A binder for this site on Ribonuclease P protein component 2, from a Candidatus Aenigmatarchaeota archaeon, has to cover two chemically mixed surfaces at once. One is helical, with aromatic and aliphatic side chains beside a lysine. The other is made of strands, where basic side chains sit among hydrophobic ones and exposed backbone groups.

Target sequence: MIQQEKLKILPPILREKERYISFRIISEETIVYSDLESSIWQTLLEFYGERGLSEMSMWLVKNLYNEVKKIGVIRCNNKSVSKVIAGLGLITRLGEGRVNFKIEKVSGTIRGLRL

Starting minibinder, 91 residues: GLMELLGEIAKLLNEIEGVAKGVIDENDRKAFLRIVKKAREELEENKKAARGTDSPLKKAIRFIYMDAFFSTLQSFKKDLKKFVADEIAAQ

Predicted structure:
Amino acid sequence: MIQQEKLKILPPILREKERYISFRIISEETIVYSDLESSIWQTLLEFYGERGLSEMSMWLVKNLYNEVKKIGVIRCNNKSVSKVIAGLGLITRLGEGRVNFKIEKVSGTIRGLRL
Amino acid sequence: GLMELLGEIAKLLNEIEGVAKGVIDENDRKAFLRIVKKAREELEENKKAARGTDSPLKKAIRFIYMDAFFSTLQSFKKDLKKFVADEIAAQ
Repeated sequence: MIQQEKLKILPPILREKERYISFRIISEETIVYSDLESSIWQTLLEFYGERGLSEMSMWLVKNLYNEVKKIGVIRCNNKSVSKVIAGLGLITRLGEGRVNFKIEKVSGTIRGLRL
Repeated sequence: GLMELLGEIAKLLNEIEGVAKGVIDENDRKAFLRIVKKAREELEENKKAARGTDSPLKKAIRFIYMDAFFSTLQSFKKDLKKFVADEIAAQ
């Protein structure tokens, strides 16, 4: 009963499906988490504005960032996956270094990313 | 090679633009079309470099970057089609 009532009263935004996007960064240089996070936020903000970015529920998952393999994970709601992928595709510089992003997997769970 | 990949990217961007024009929400459609425009600008810069100043080594490196760009655009097209389908279903 408590589980059912808890599910009934959840607002629609809390019931949104989450997606995880794993990506690889193609680059000659090491990419530190803070630079990656800043670039992703700046790019998405530029194209979608504050409202658009807020609606994504976007989150770079810090504890899953693999600096050696240059693999990262973004969590966002399922409606925003195309917007996140588009933004990642347009990031071609991190500082002075050339980069490009490659999408590895999109999944409803972290386990499904097969990191 | 590189020039063939750049041609495939051009075709892919045309396909993405076609899908983006089908986006119902005006703000989303404009944002996606602006992204396509920026991606075409990126493509043209790389075509110019490949035709002009790139050494054979630079062309090989450019291929690696452009392959990643192509792969991400393929992912974008796939999810953009789903975005549009979901929009239509929500009508």

The binder meets the site with its second and third helices. All structures here are modelled, and every verdict on binding comes from a computed assessment of the interface, with nothing measured. Each mutant is built on the current lead, initially the starting design, and compared with it.

N46Q+Y65T gives a large predicted loss. The binder's Y65, on helix 3, lies across target I26, R98, V99 and N100 and hydrogen bonds to the R98 backbone. Threonine only grazes I26 and N100. Binder position 46 is at the fringe of target R98 with either amide, so the missing ring is the likelier cause, though the pair doesn't isolate it.

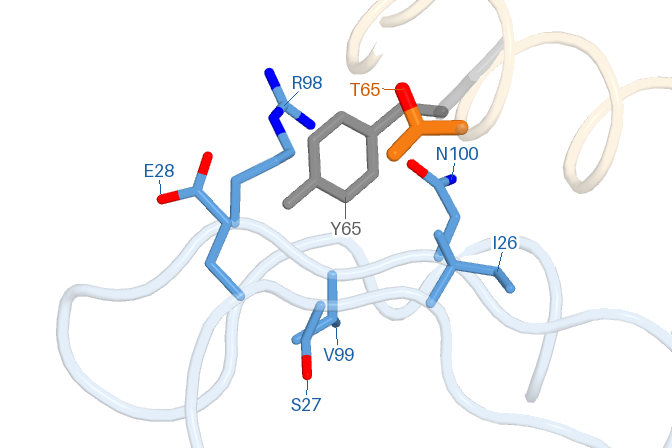
Y65T near target I26, R98, V99 and N100, with the old side chain gray, the new one orange and target residues blue. The close-ups each come from a single predicted structure, whose polar contacts are dashed; some don't hold up in repeat predictions, and the text doesn't count them.

R34E underperforms badly in silico. The binder's R34, on helix 2, rests against target F47 and hydrogen bonds to its backbone. With glutamate, the model finds no reliable placement for the binder, so there are no new contacts to read. A carboxylate plausibly sits poorly beside an aromatic ring and the target's acidic E46.

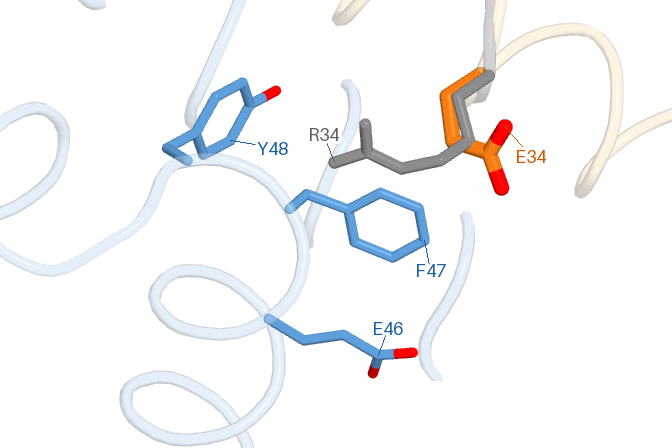
R34E, overlaid on the earlier design's pose, beside target E46, F47 and Y48.

For Y65W+F76E, the predicted effect is strongly negative. Tryptophan covers the same target residues as tyrosine but loses the backbone hydrogen bond. On helix 3, F76 lay against target S82 and A86, whereas glutamate touches I85 and A86 and bonds to the G89 backbone. Putting a charge on that largely nonpolar surface may be costly, but either change could be responsible.

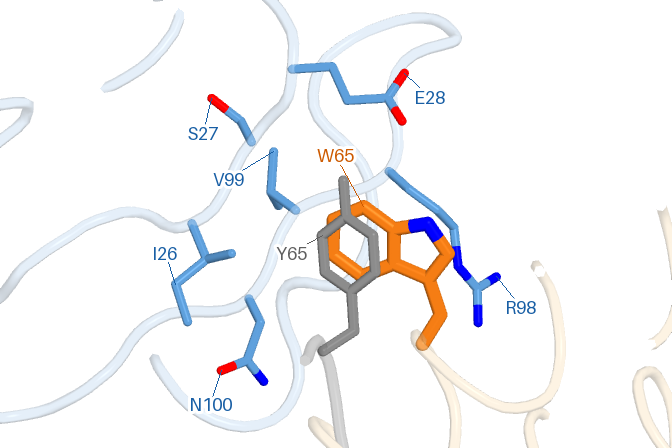
Y65W with target I26, R98, V99 and N100.

E42D brings a large predicted loss. The binder's E42, on helix 2, leans on target T92 and forms a salt bridge with R98. Aspartate has the same charge but is one methylene shorter, and it loses the bridge and only brushes L90 and T92. This position appears to need reach.

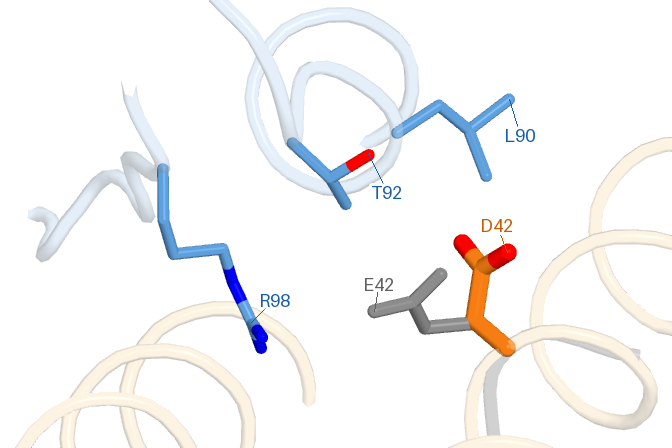
E42D near target L90, T92 and R98.

R34L outperforms the starting design in silico and becomes the current lead. Leucine keeps the contact with target F47 while giving up arginine's backbone hydrogen bond. Taken with the glutamate result, this suggests that a nonpolar neighbor suits F47 and that the hydrogen bond is dispensable.

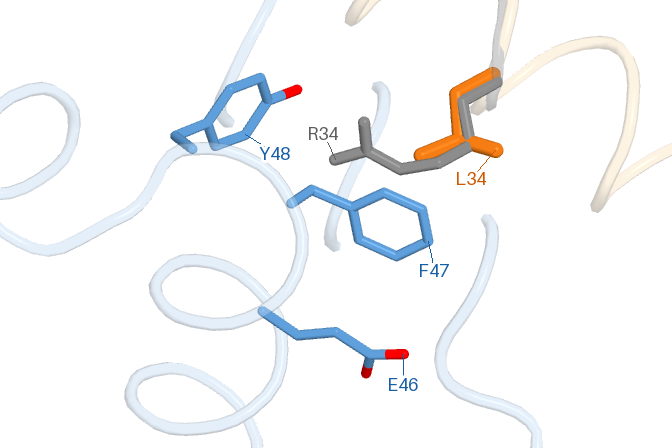
R34L beside target E46, F47 and Y48.

With A31T+S75T the predicted effect is positive, and both changes are carried forward. Each threonine keeps its predecessor's partners: target Y48 for position 31 on helix 2, and I85 and I103 for position 75 on helix 3. Elsewhere, binder T72 gains a hydrogen bond to the target's I103 backbone and binder D79 gains hydrogen bonding to S82, while binder L34 and I35 slip off F47. The extra bulk may reseat the helices slightly, but neither threonine can be credited alone.

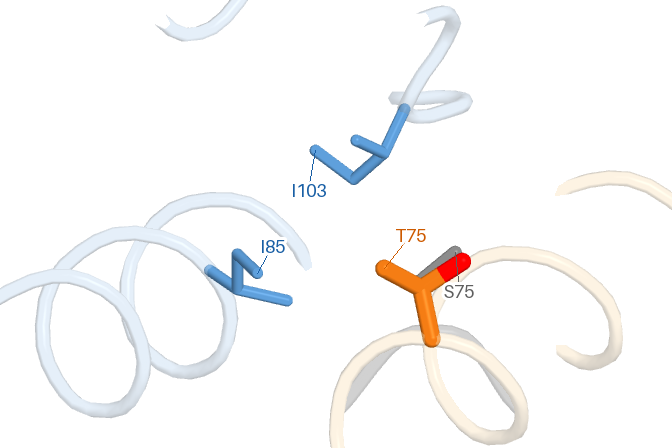
S75T against target I85 and I103.

E42D+M66Q underperforms the current lead by a wide margin in silico. Aspartate again loses the salt bridge to target R98 and makes little contact with T92, and binder Y65 loses its bond to the R98 backbone. M66 on helix 3 only skimmed target R98 and N100, and glutamine finds no lasting partner. The result agrees with E42D alone, although M66Q may contribute.

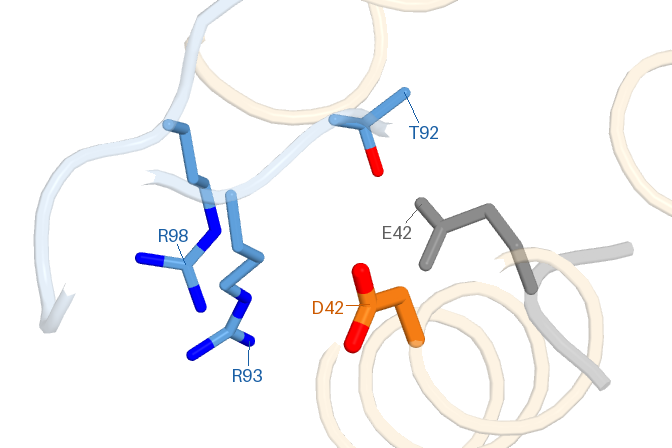
E42D near target T92, R93 and R98.

A large predicted loss follows from I35F+Y65V. The binder's I35, on helix 2, fits among target Y48, A86 and L90, and phenylalanine trades Y48 for F47. Valine at 65 keeps only target N100 from the tyrosine's broad footprint. Both a poorly fitting ring and an uncovered strand surface are plausible causes.

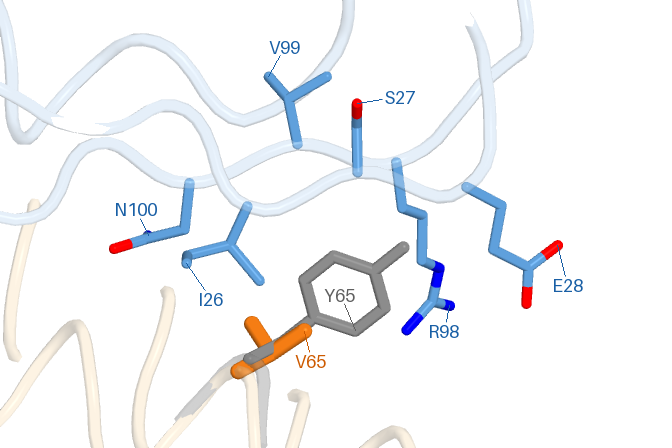
Y65V with target I26, R98, V99 and N100.

I35Y+R62T also has a strongly negative predicted effect. Like phenylalanine, tyrosine at 35 swaps target Y48 for F47, and in both mutants binder T75 loses target I85. R62T, on helix 3, removes a positive charge close to target R98, which ought to relieve repulsion. That makes crowding by the ring my main suspect, though it is never tested alone.

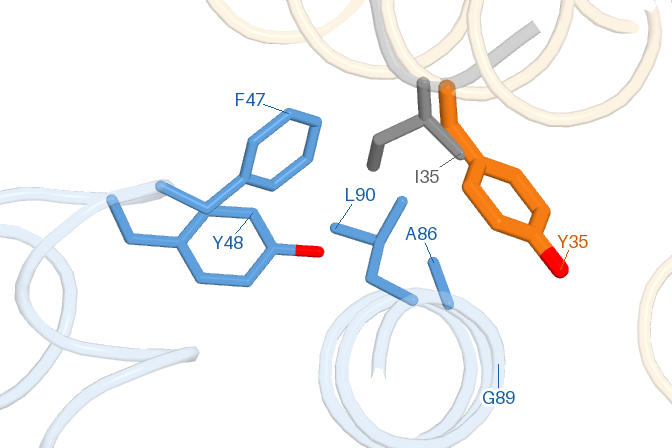
I35Y among target F47, Y48, A86 and L90.

Y65L gives a predicted loss, of more moderate size. Leucine still touches target I26, R98, V99 and N100, but it loses S27 and the backbone hydrogen bond, and the salt bridge from binder E42 to R98 also disappears. Since this change comes alone, it suggests that hydrophobic coverage is only part of what tyrosine provides.

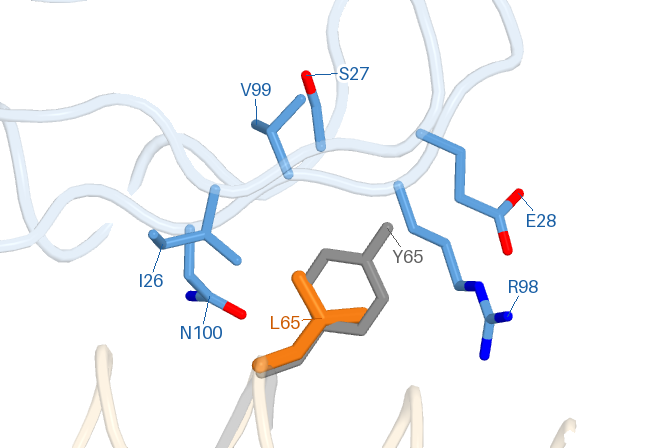
Y65L with target I26, R98, V99 and N100.

E42Y+D79Y delivers a predicted gain and becomes the current lead. Y42 gives up the salt bridge but keeps target T92, extends onto N100 and hydrogen bonds to R98 and N100. So position 42 can do without a negative charge, consistent with reach being what aspartate lacked. On helix 3, Y79 drops aspartate's hydrogen bonding to target S82, keeps contact with V81, S82 and I85, and adds V106, a patch that should suit a ring.

Meanwhile, binder L34 and I35 return to target F47, and binder Y65 moves its backbone hydrogen bond from R98 to E28. How the gain divides between the two new tyrosines is unknown.

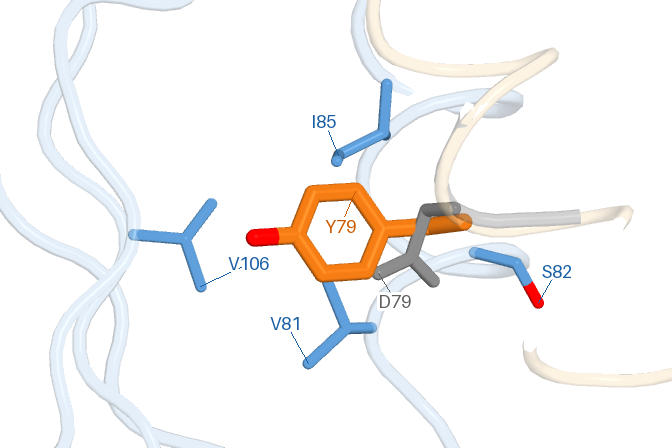
D79Y against target V81, S82, I85 and V106.

R62I+T75S makes no appreciable difference in silico, so the current lead stays. Isoleucine removes the like-charge pairing with target R98 but hardly touches it. Serine at 75 keeps target I103 and regains I85, while binder Y65 loses its bond to the E28 backbone. Unless these effects cancel, neither the repulsion nor threonine's methyl group matters much here.

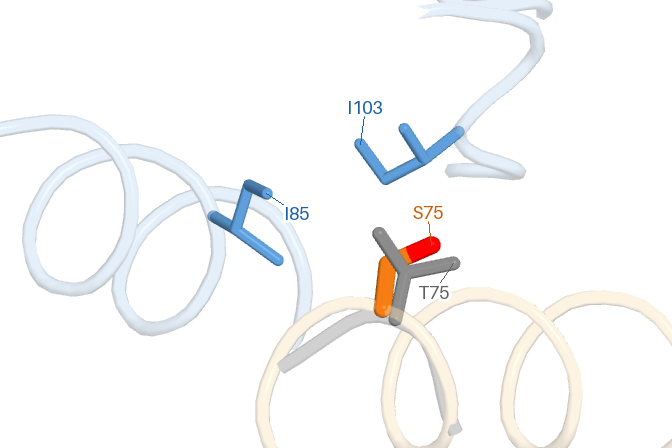
T75S against target I85 and I103.

The predicted effect of I35D+F83E is neutral, and neither change is kept. Aspartate at 35 leaves target F47, stays against A86 and L90, and hydrogen bonds to Y48. On helix 3, position 83 exchanges phenylalanine's contact with target K83 for hydrogen bonds to S82 and the V81 backbone. The new polar contacts may offset the lost hydrophobic ones, so isoleucine is evidently not the only workable choice at 35.

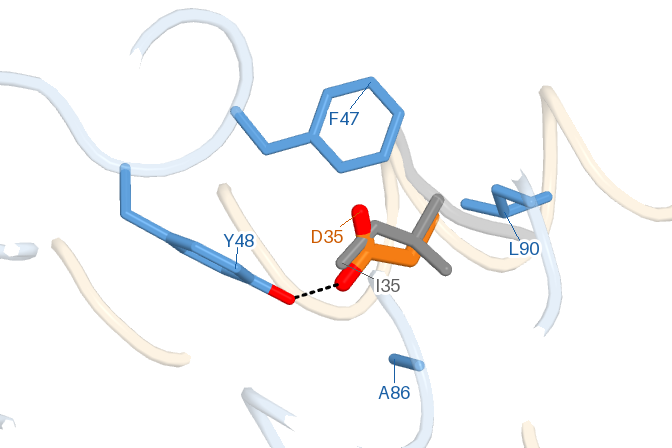
I35D among target F47, Y48, A86 and L90.

I61D+Y79L performs about level with the current lead in silico and is set aside. On helix 3, I61 just reached target E28, and aspartate puts a like charge beside it. Leucine at 79 keeps target S82 and I85 but loses V81 and V106. Both look unfavorable, so the contacts don't explain the tie, but it does suggest that a ring at 79 is optional.

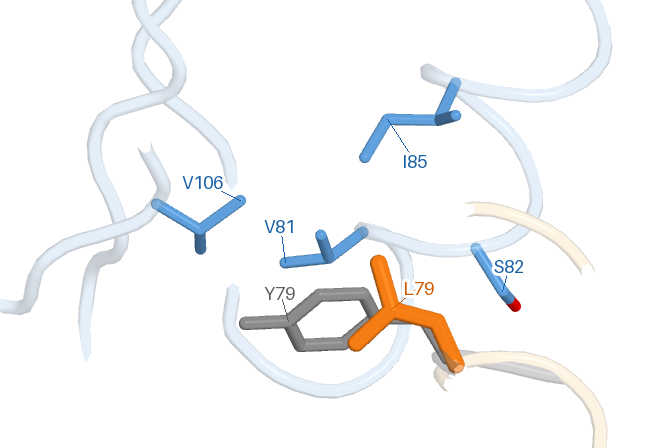
Y79L near target V81, S82, I85 and V106.

P56E+R62I yields neither a predicted gain nor a loss, leaving the current lead in place. Binder position 56, on helix 3, has no persistent target partner as either residue. I62 again removes the charge near target R98, and binder Y65 again loses its bond to E28. Relieving that apparent repulsion still brings no net benefit.

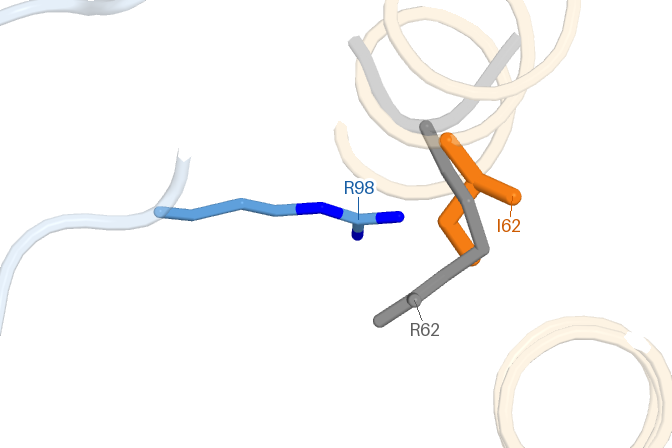
R62I near target R98.

For A39V+A68E, the predicted effect is negative. Position 39 on helix 2 only skims target L90 as alanine or valine. A68 on helix 3 touches target K102, and glutamate adds a salt bridge to it and contact with I26. However, binder S71 loses K102, T72 loses its packing against I103, and F76 moves from S82 to I85. The larger side chains may disturb the seating of helix 3 by more than the bridge repays.

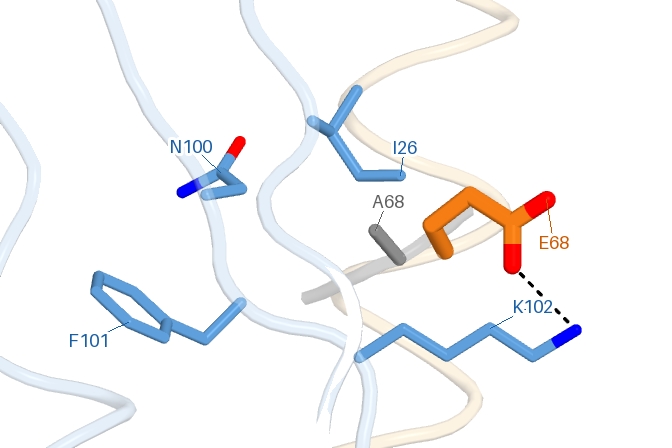
A68E with target I26, N100, F101 and K102.

The best design overall carries A31T+R34L+E42Y+S75T+D79Y. Its predicted gain over the start is large, and its interface is modelled with confidence.

Final sequence: GLMELLGEIAKLLNEIEGVAKGVIDENDRKTFLLIVKKAREYLEENKKAARGTDSPLKKAIRFIYMDAFFSTLQTFKKYLKKFVADEIAAQ

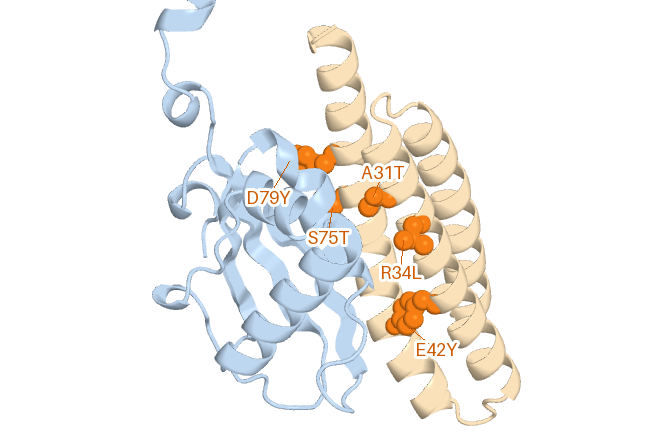
The final complex, with the target pale blue, the binder pale orange and the changed side chains as orange spheres.

On the target's strands, the predictions favor tyrosine at binder position 65, spanning I26 and R98 to N100 while hydrogen bonding to backbone. Every mutant replacing it underperforms, though only leucine is tested alone. They also favor a long, hydrogen-bonding side chain at 42 that reaches target R98, with tyrosine in the best design. Small residues at binder positions 68 to 75 that face K102 and I103 are retained, including T72, which bonds to the strand's backbone.

On the target's helices, the predictions favor leucine at binder position 34 against F47 and a non-aromatic residue such as isoleucine at 35. Threonine at 31 beside target Y48, phenylalanine at 76 over A86, and tyrosine or leucine at 79 over I85 fit the best-performing designs, although none of these is isolated.

The clearest things to avoid are glutamate at 34, aspartate at 42 and loss of the tyrosine at 65. With less certainty, the predictions also disfavor a ring at 35 and glutamate at 68 or 76, even where the model shows a new hydrogen bond or salt bridge.